Target, a NusG-like N-terminal domain-containing protein from Bacteroidales: MADSEEKNQVSWYAMRDFTRPNAKLPAYKLLAQEGLEVFTPMKEQLKIKNGKRIRENVPVLHDLLFVHGLRDDIDPIVTKTQTLQYRYKKGIQRTPITIVEKEMQRFIHVVRTSDRPKYYLPGELTPDMYGNQVRIVGGPLDTFDGKLLKLRGSKKKYLIVELKGLLSVGVEVSPEYITIE

Starting design, a 70-residue minibinder: QEEEDREFFEDLEDYAYRRARSGRARARYRALLRRLRRRYRRGGLSRSEVADYFFYFYDNEEDAFLFLAQ

The site combined strand residues Arg16 and Gln85 of the target with nearby loop residues, including Phe18, Arg20, Asp63, Gln82 and Arg94. Helices 1 and 3 of the starting binder surrounded target Phe18 with mostly hydrophobic side chains and paired acidic ones with the three arginines. All structures and binding outcomes below were predicted by computer, and none was measured.

## Round 1: Glu10Thr/Phe55Trp

Binder Glu10, on helix 1, formed a salt bridge with target Arg20, while Phe55, on helix 3, lay against target Arg16, Phe18 and Gln85. Mutating both was computed to be strongly unfavorable, and the starting design remained the incumbent. No reliable complex was predicted. Tryptophan may have been too bulky, but the lost charge could also have mattered.

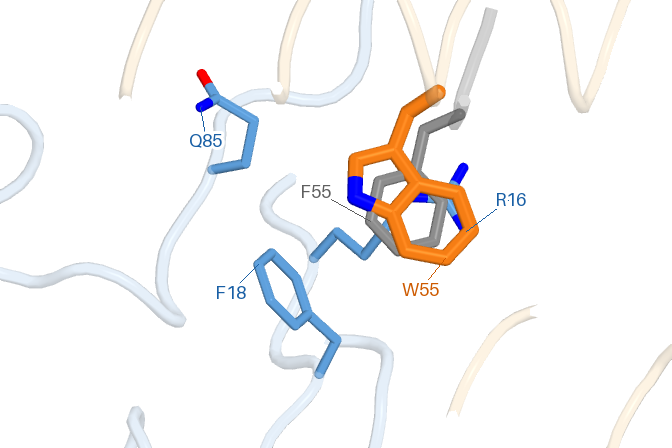
Phe55Trp, with the old side chain in gray, the new one in orange, and target Arg16, Phe18 and Gln85 in blue. The close-ups each come from a single predicted structure, whose polar contacts are dashed; the text follows the consensus of the predictions, so the two can differ.

## Round 2: Ser48Asn

Ser48, on binder helix 3, only grazed target Gln82. Asparagine was computed to be neutral and was not kept. It hydrogen-bonded to the backbone of target Thr79, a gain perhaps offset by the cost of stripping water from the amide.

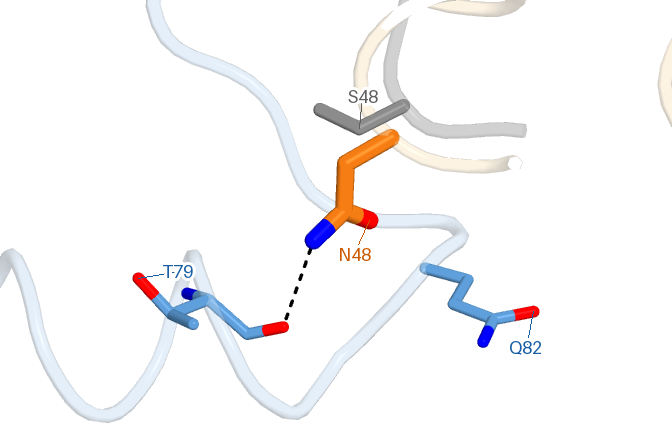
Ser48Asn beside target Thr79 and Gln82.

## Round 3: Asp52Asn/Asp59Leu

Two acids on binder helix 3 were replaced: Asp52, which hydrogen-bonded to target Gln85 and paired with Arg94, and Asp59, which paired with target Arg16. The computed effect was strongly unfavorable. The variant could not be placed with confidence, possibly because neither salt bridge could form.

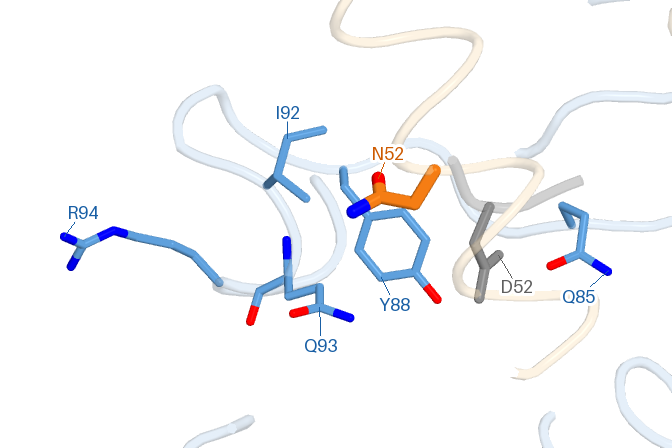
Asp52Asn with target Gln85, Tyr88 and Arg94.

## Round 4: Arg18Trp

Binder Arg18, on helix 1, rested against target Pro21. Tryptophan made little computed difference, so the incumbent stood. The new ring found no consistent partner, suggesting that the original contact contributed little in this design.

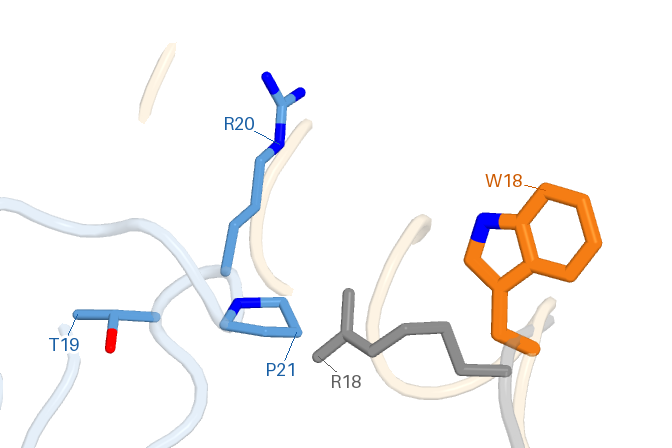
Arg18Trp near target Thr19, Arg20 and Pro21.

## Round 5: Phe8Met/Asp59Glu

This round changed binder Phe8, which contacted target Phe18 and Gln82 from helix 1, and lengthened the acid facing target Arg16. Although conservative, the pair was computed to be highly unfavorable. No dependable binding mode emerged. Either the missing ring or the displaced carboxylate could have been responsible.

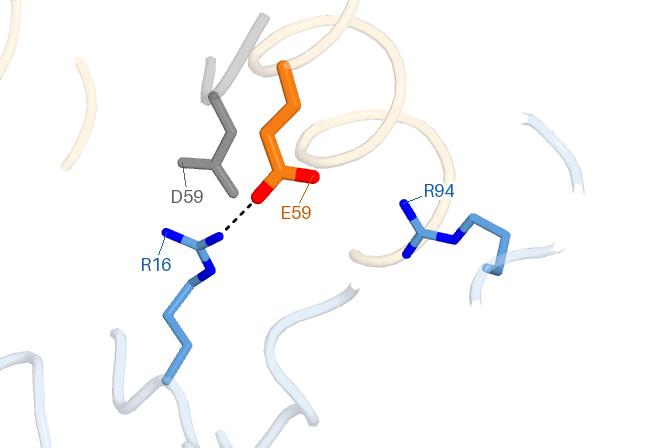
Asp59Glu with target Arg16 and Arg94.

## Round 6: Tyr15Phe/Arg19Phe

On binder helix 1, Tyr15 hydrogen-bonded to target Arg16 and Asp63 and lay against both, as well as Phe18. Binder Arg19 formed a salt bridge with the same aspartate. The double mutation was computed to be roughly neutral and was set aside. Phe15 retained only the contact with target Phe18, and Phe19 leaned on target Asp63. The polar bonds therefore seemed dispensable, unless the new packing compensated for them.

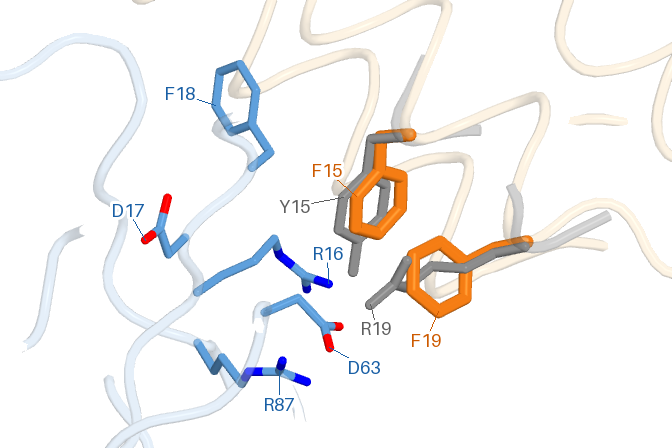
Tyr15Phe/Arg19Phe with target Arg16, Phe18 and Asp63.

## Round 7: Phe8Ser

Serine alone replaced the binder ring that touched target Phe18 and Gln82. This was computed to be very unfavorable, and the modelled placement became uncertain. The starting design probably needed hydrophobic cover here, which a small polar residue could not provide.

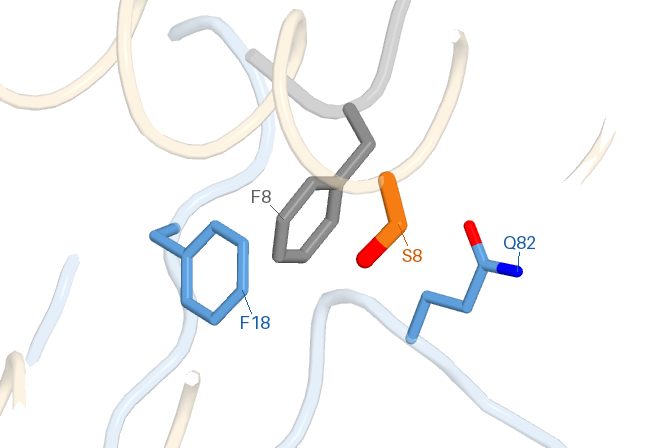
Phe8Ser beside target Phe18 and Gln82.

## Round 8: Phe8Ser/Asp59Tyr

The same serine mutation near target Phe18 was combined with tyrosine in place of the binder acid paired with target Arg16. Again the computed outcome was very unfavorable, with no trustworthy complex. Since Phe8Ser had been so damaging alone, little could be inferred about the tyrosine.

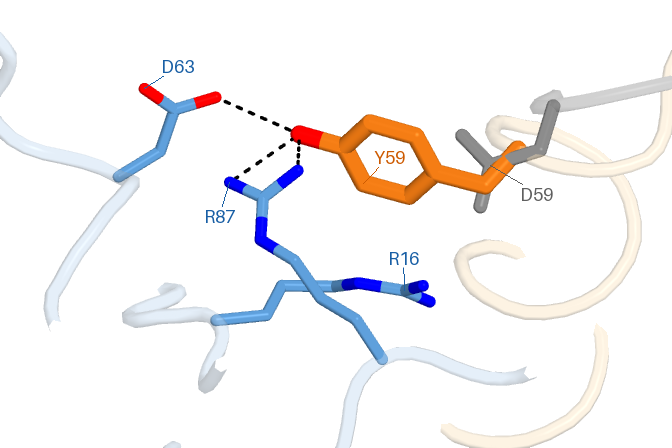
Asp59Tyr with target Arg16, Asp63 and Arg87.

## Round 9: Asp59Val

Binder Asp59, the partner of target Arg16, was now mutated by itself. Valine was computed to be unfavorable and left the binding geometry unresolved. Loss of the salt bridge was a likely cause, though valine's poor fit to helices may have contributed.

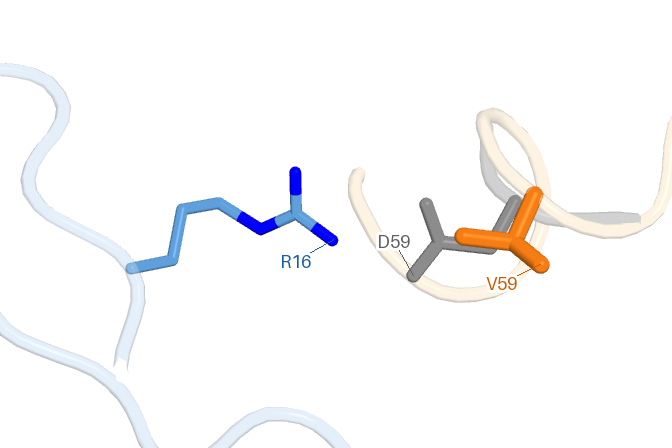
Asp59Val near target Arg16, with the variant overlaid on the earlier design's pose.

## Round 10: Ala51Gly

The methyl group of Ala51, on binder helix 3, sat against target Phe18. Removing it was computed to be unfavorable. No reliable arrangement was found, and glycine may have both left a gap and loosened the helix.

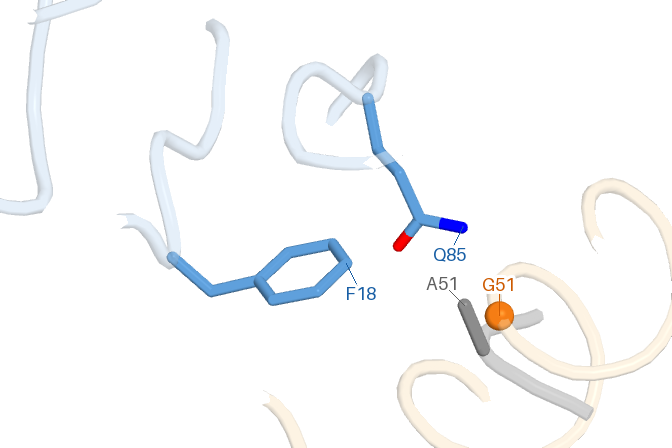
Ala51Gly beside target Phe18 and Gln85.

## Round 11: Ala51Val

The same binder alanine against target Phe18 was enlarged to valine. The computation found this strongly unfavorable and gave no clear placement. Together with the glycine result, this suggested a snug space that accepted a methyl group but not a branched side chain.

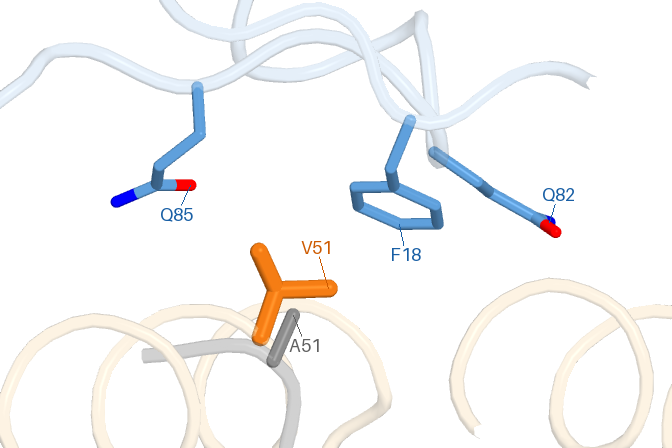
Ala51Val with target Phe18, Gln82 and Gln85.

## Round 12: Tyr15Leu/Tyr53His

Two binder tyrosines changed: Tyr15, which contacted target Arg16, Phe18 and Asp63, and Tyr53 on helix 3, which just brushed target Arg94. The pair was computed to be highly unfavorable, leaving the starting design as the incumbent. The complex was too uncertain to assign contacts. Position 15 may have needed an aromatic ring, since phenylalanine had been tolerated, but the histidine could not be ruled out.

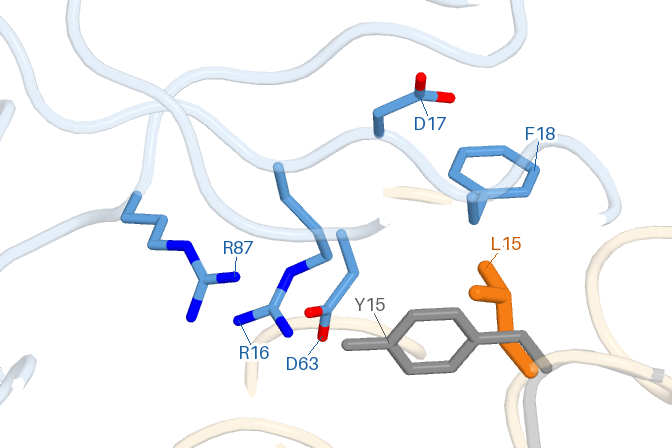
Tyr15Leu near target Arg16, Phe18 and Asp63, with the variant overlaid on the earlier design's pose.

## Round 13: Asp52Arg/Phe55Ser

One mutation reversed the charge of binder Asp52, the partner of target Gln85 and Arg94. The other removed the binder ring lying on target Arg16, Phe18 and Gln85. Together they were computed to be strongly favorable, and this variant became the incumbent.

Arg52 lay along target Gln85 and Tyr88. Ser55 hydrogen-bonded to target Arg16 through both backbone and side chain, bonded to the backbone of target Tyr86, and touched Phe18, Gln85 and Tyr88. Elsewhere, binder Phe54 met target Phe18 as binder Phe8 and Asp11 left it, and binder Arg18 bonded to the backbone of target Thr19. The small serine plausibly let helix 3 settle closer, although neither mutation was tested alone.

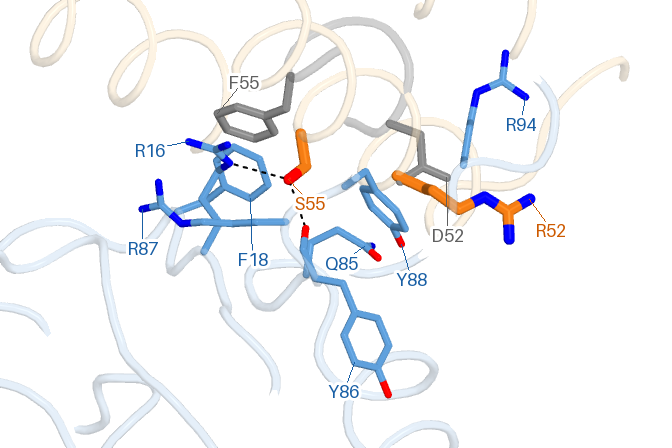
Asp52Arg/Phe55Ser with target Arg16, Phe18, Gln85, Tyr86, Tyr88 and Arg94.

## Round 14: Tyr56Phe

In the new incumbent, Tyr56 on helix 3 touched target Tyr88, Lys90 and Arg94 and hydrogen-bonded to the backbone of Gly91. Deleting its hydroxyl was computed to be strongly unfavorable. Phe56 contacted target Tyr88, Gly91 and Arg94, but without that bond. Binder Asn60 traded bonds to the target backbone at Tyr88 and Lys90 for one at Gly91, and the binder's own Asp63 lost a salt bridge to target Lys90. The hydroxyl may have helped align the binder with this loop.

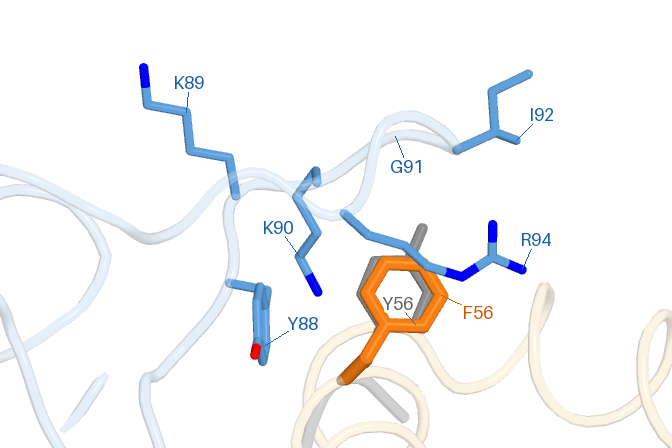
Tyr56Phe with target Tyr88, Lys90, Gly91 and Arg94.

## Round 15: Arg18Tyr/Ser55Ile

Binder Arg18 now bonded to the target backbone at Phe18 and Thr19 and touched Pro21, while binder Ser55 bonded to target Arg16 and Tyr86. Replacing both was computed to be very unfavorable. The binder adopted a different pose, with Tyr18 at target Tyr88 and Arg94, and Ile55 at target Phe18, Gln82 and Thr83. Isoleucine's bulk and lack of a hydroxyl may have prevented the close fit, though losing the arginine could also have contributed.

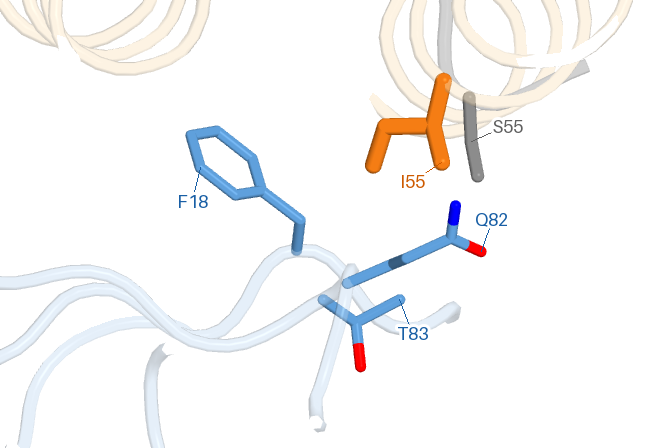
Ser55Ile with target Phe18, Gln82 and Thr83, the earlier binder superimposed on the variant's pose.

## Round 16: Tyr58Trp

Tyr58, on binder helix 3, lay against target Arg16. Tryptophan was computed to be favorable and was carried forward. It kept the same partner, perhaps offering the arginine a broader face for a cation–π interaction. Nearby, binder Ala51 reached target Gln85 and binder Asp59 reached target Tyr88. Binder Arg47 lost a hydrogen bond to target Gln82, and binder Arg52 left target Gln85 and approached the like-charged Arg94.

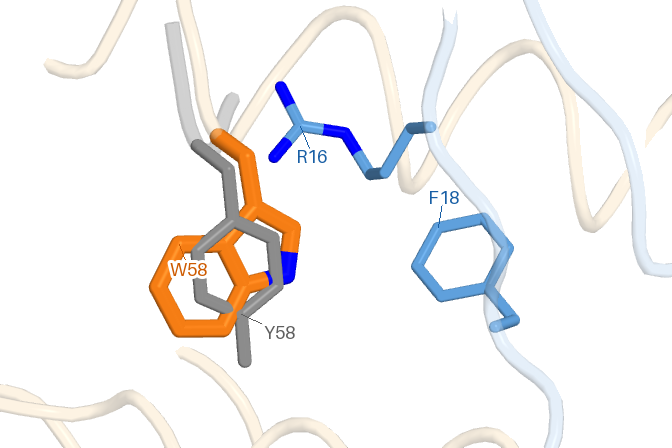
Tyr58Trp beside target Arg16 and Phe18.

## Round 17: Asp14Ala/Tyr53Glu

Binder Asp14, on helix 1, touched target Arg20, and binder Tyr53 by now hydrogen-bonded to target Arg94. Computed to be favorable, the double mutation produced a new incumbent. Ala14 still touched target Arg20, and Glu53 formed a salt bridge with target Arg94. Binder Arg52 moved clear of that arginine and back onto target Gln85 and Tyr88. Better charge matching may have helped, as may alanine's preference for helices, but the two were not separated.

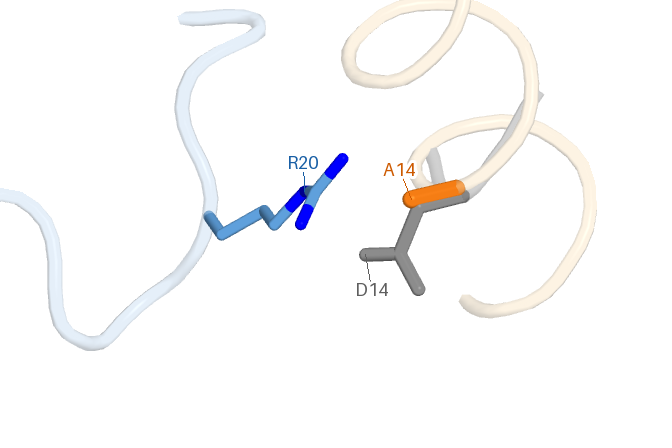
Asp14Ala beside target Arg20.

## The resulting design

The best design carried Asp14Ala/Asp52Arg/Tyr53Glu/Phe55Ser/Tyr58Trp. Its binding was computed to be far more favorable than that of the starting design, and its interface was modelled with confidence.

Final sequence: QEEEDREFFEDLEAYAYRRARSGRARARYRALLRRLRRRYRRGGLSRSEVAREFSYFWDNEEDAFLFLAQ

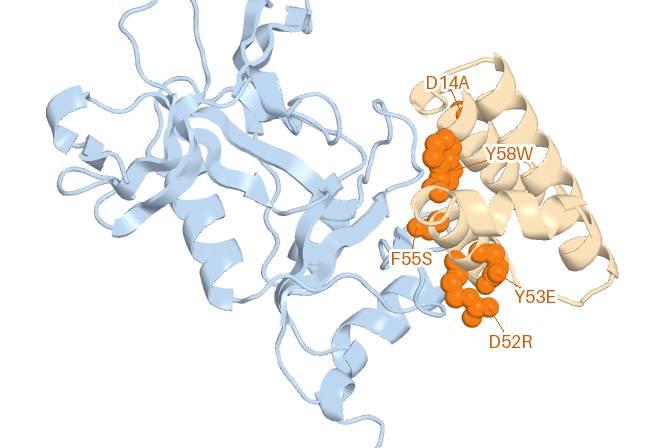
The whole final complex, with the target in pale blue, the binder in pale orange and the mutated side chains as orange spheres.

## What the predictions favored

Around target Phe18, the predictions favored a close hydrophobic fit, supplied by binder Leu12, Tyr15, Ala51 and Phe54. Alanine suited position 51 better than glycine or valine. Binder Phe8 did not tolerate serine in the starting design, although it ultimately touched only target Gln82.

Around target Arg16, they favored a small hydrogen-bonding residue at binder position 55 (serine, introduced together with Arg52), a broad aromatic ring at 58 and aspartate at 59. Against the target loop from Tyr88 to Arg94, position 56 preferred tyrosine to phenylalanine, even though its bond to Gly91 was absent from the final model. Binder acids at 10 and 11 met target Arg20, and one at 53 met target Arg94.

The changes tried at binder positions 18, 19 and 48 brought no predicted gain. The ones to avoid were resizing Ala51, shrinking Phe8, removing the Tyr56 hydroxyl, replacing Asp59 and, on the evidence of paired mutations only, placing a bulky hydrophobic residue at 55.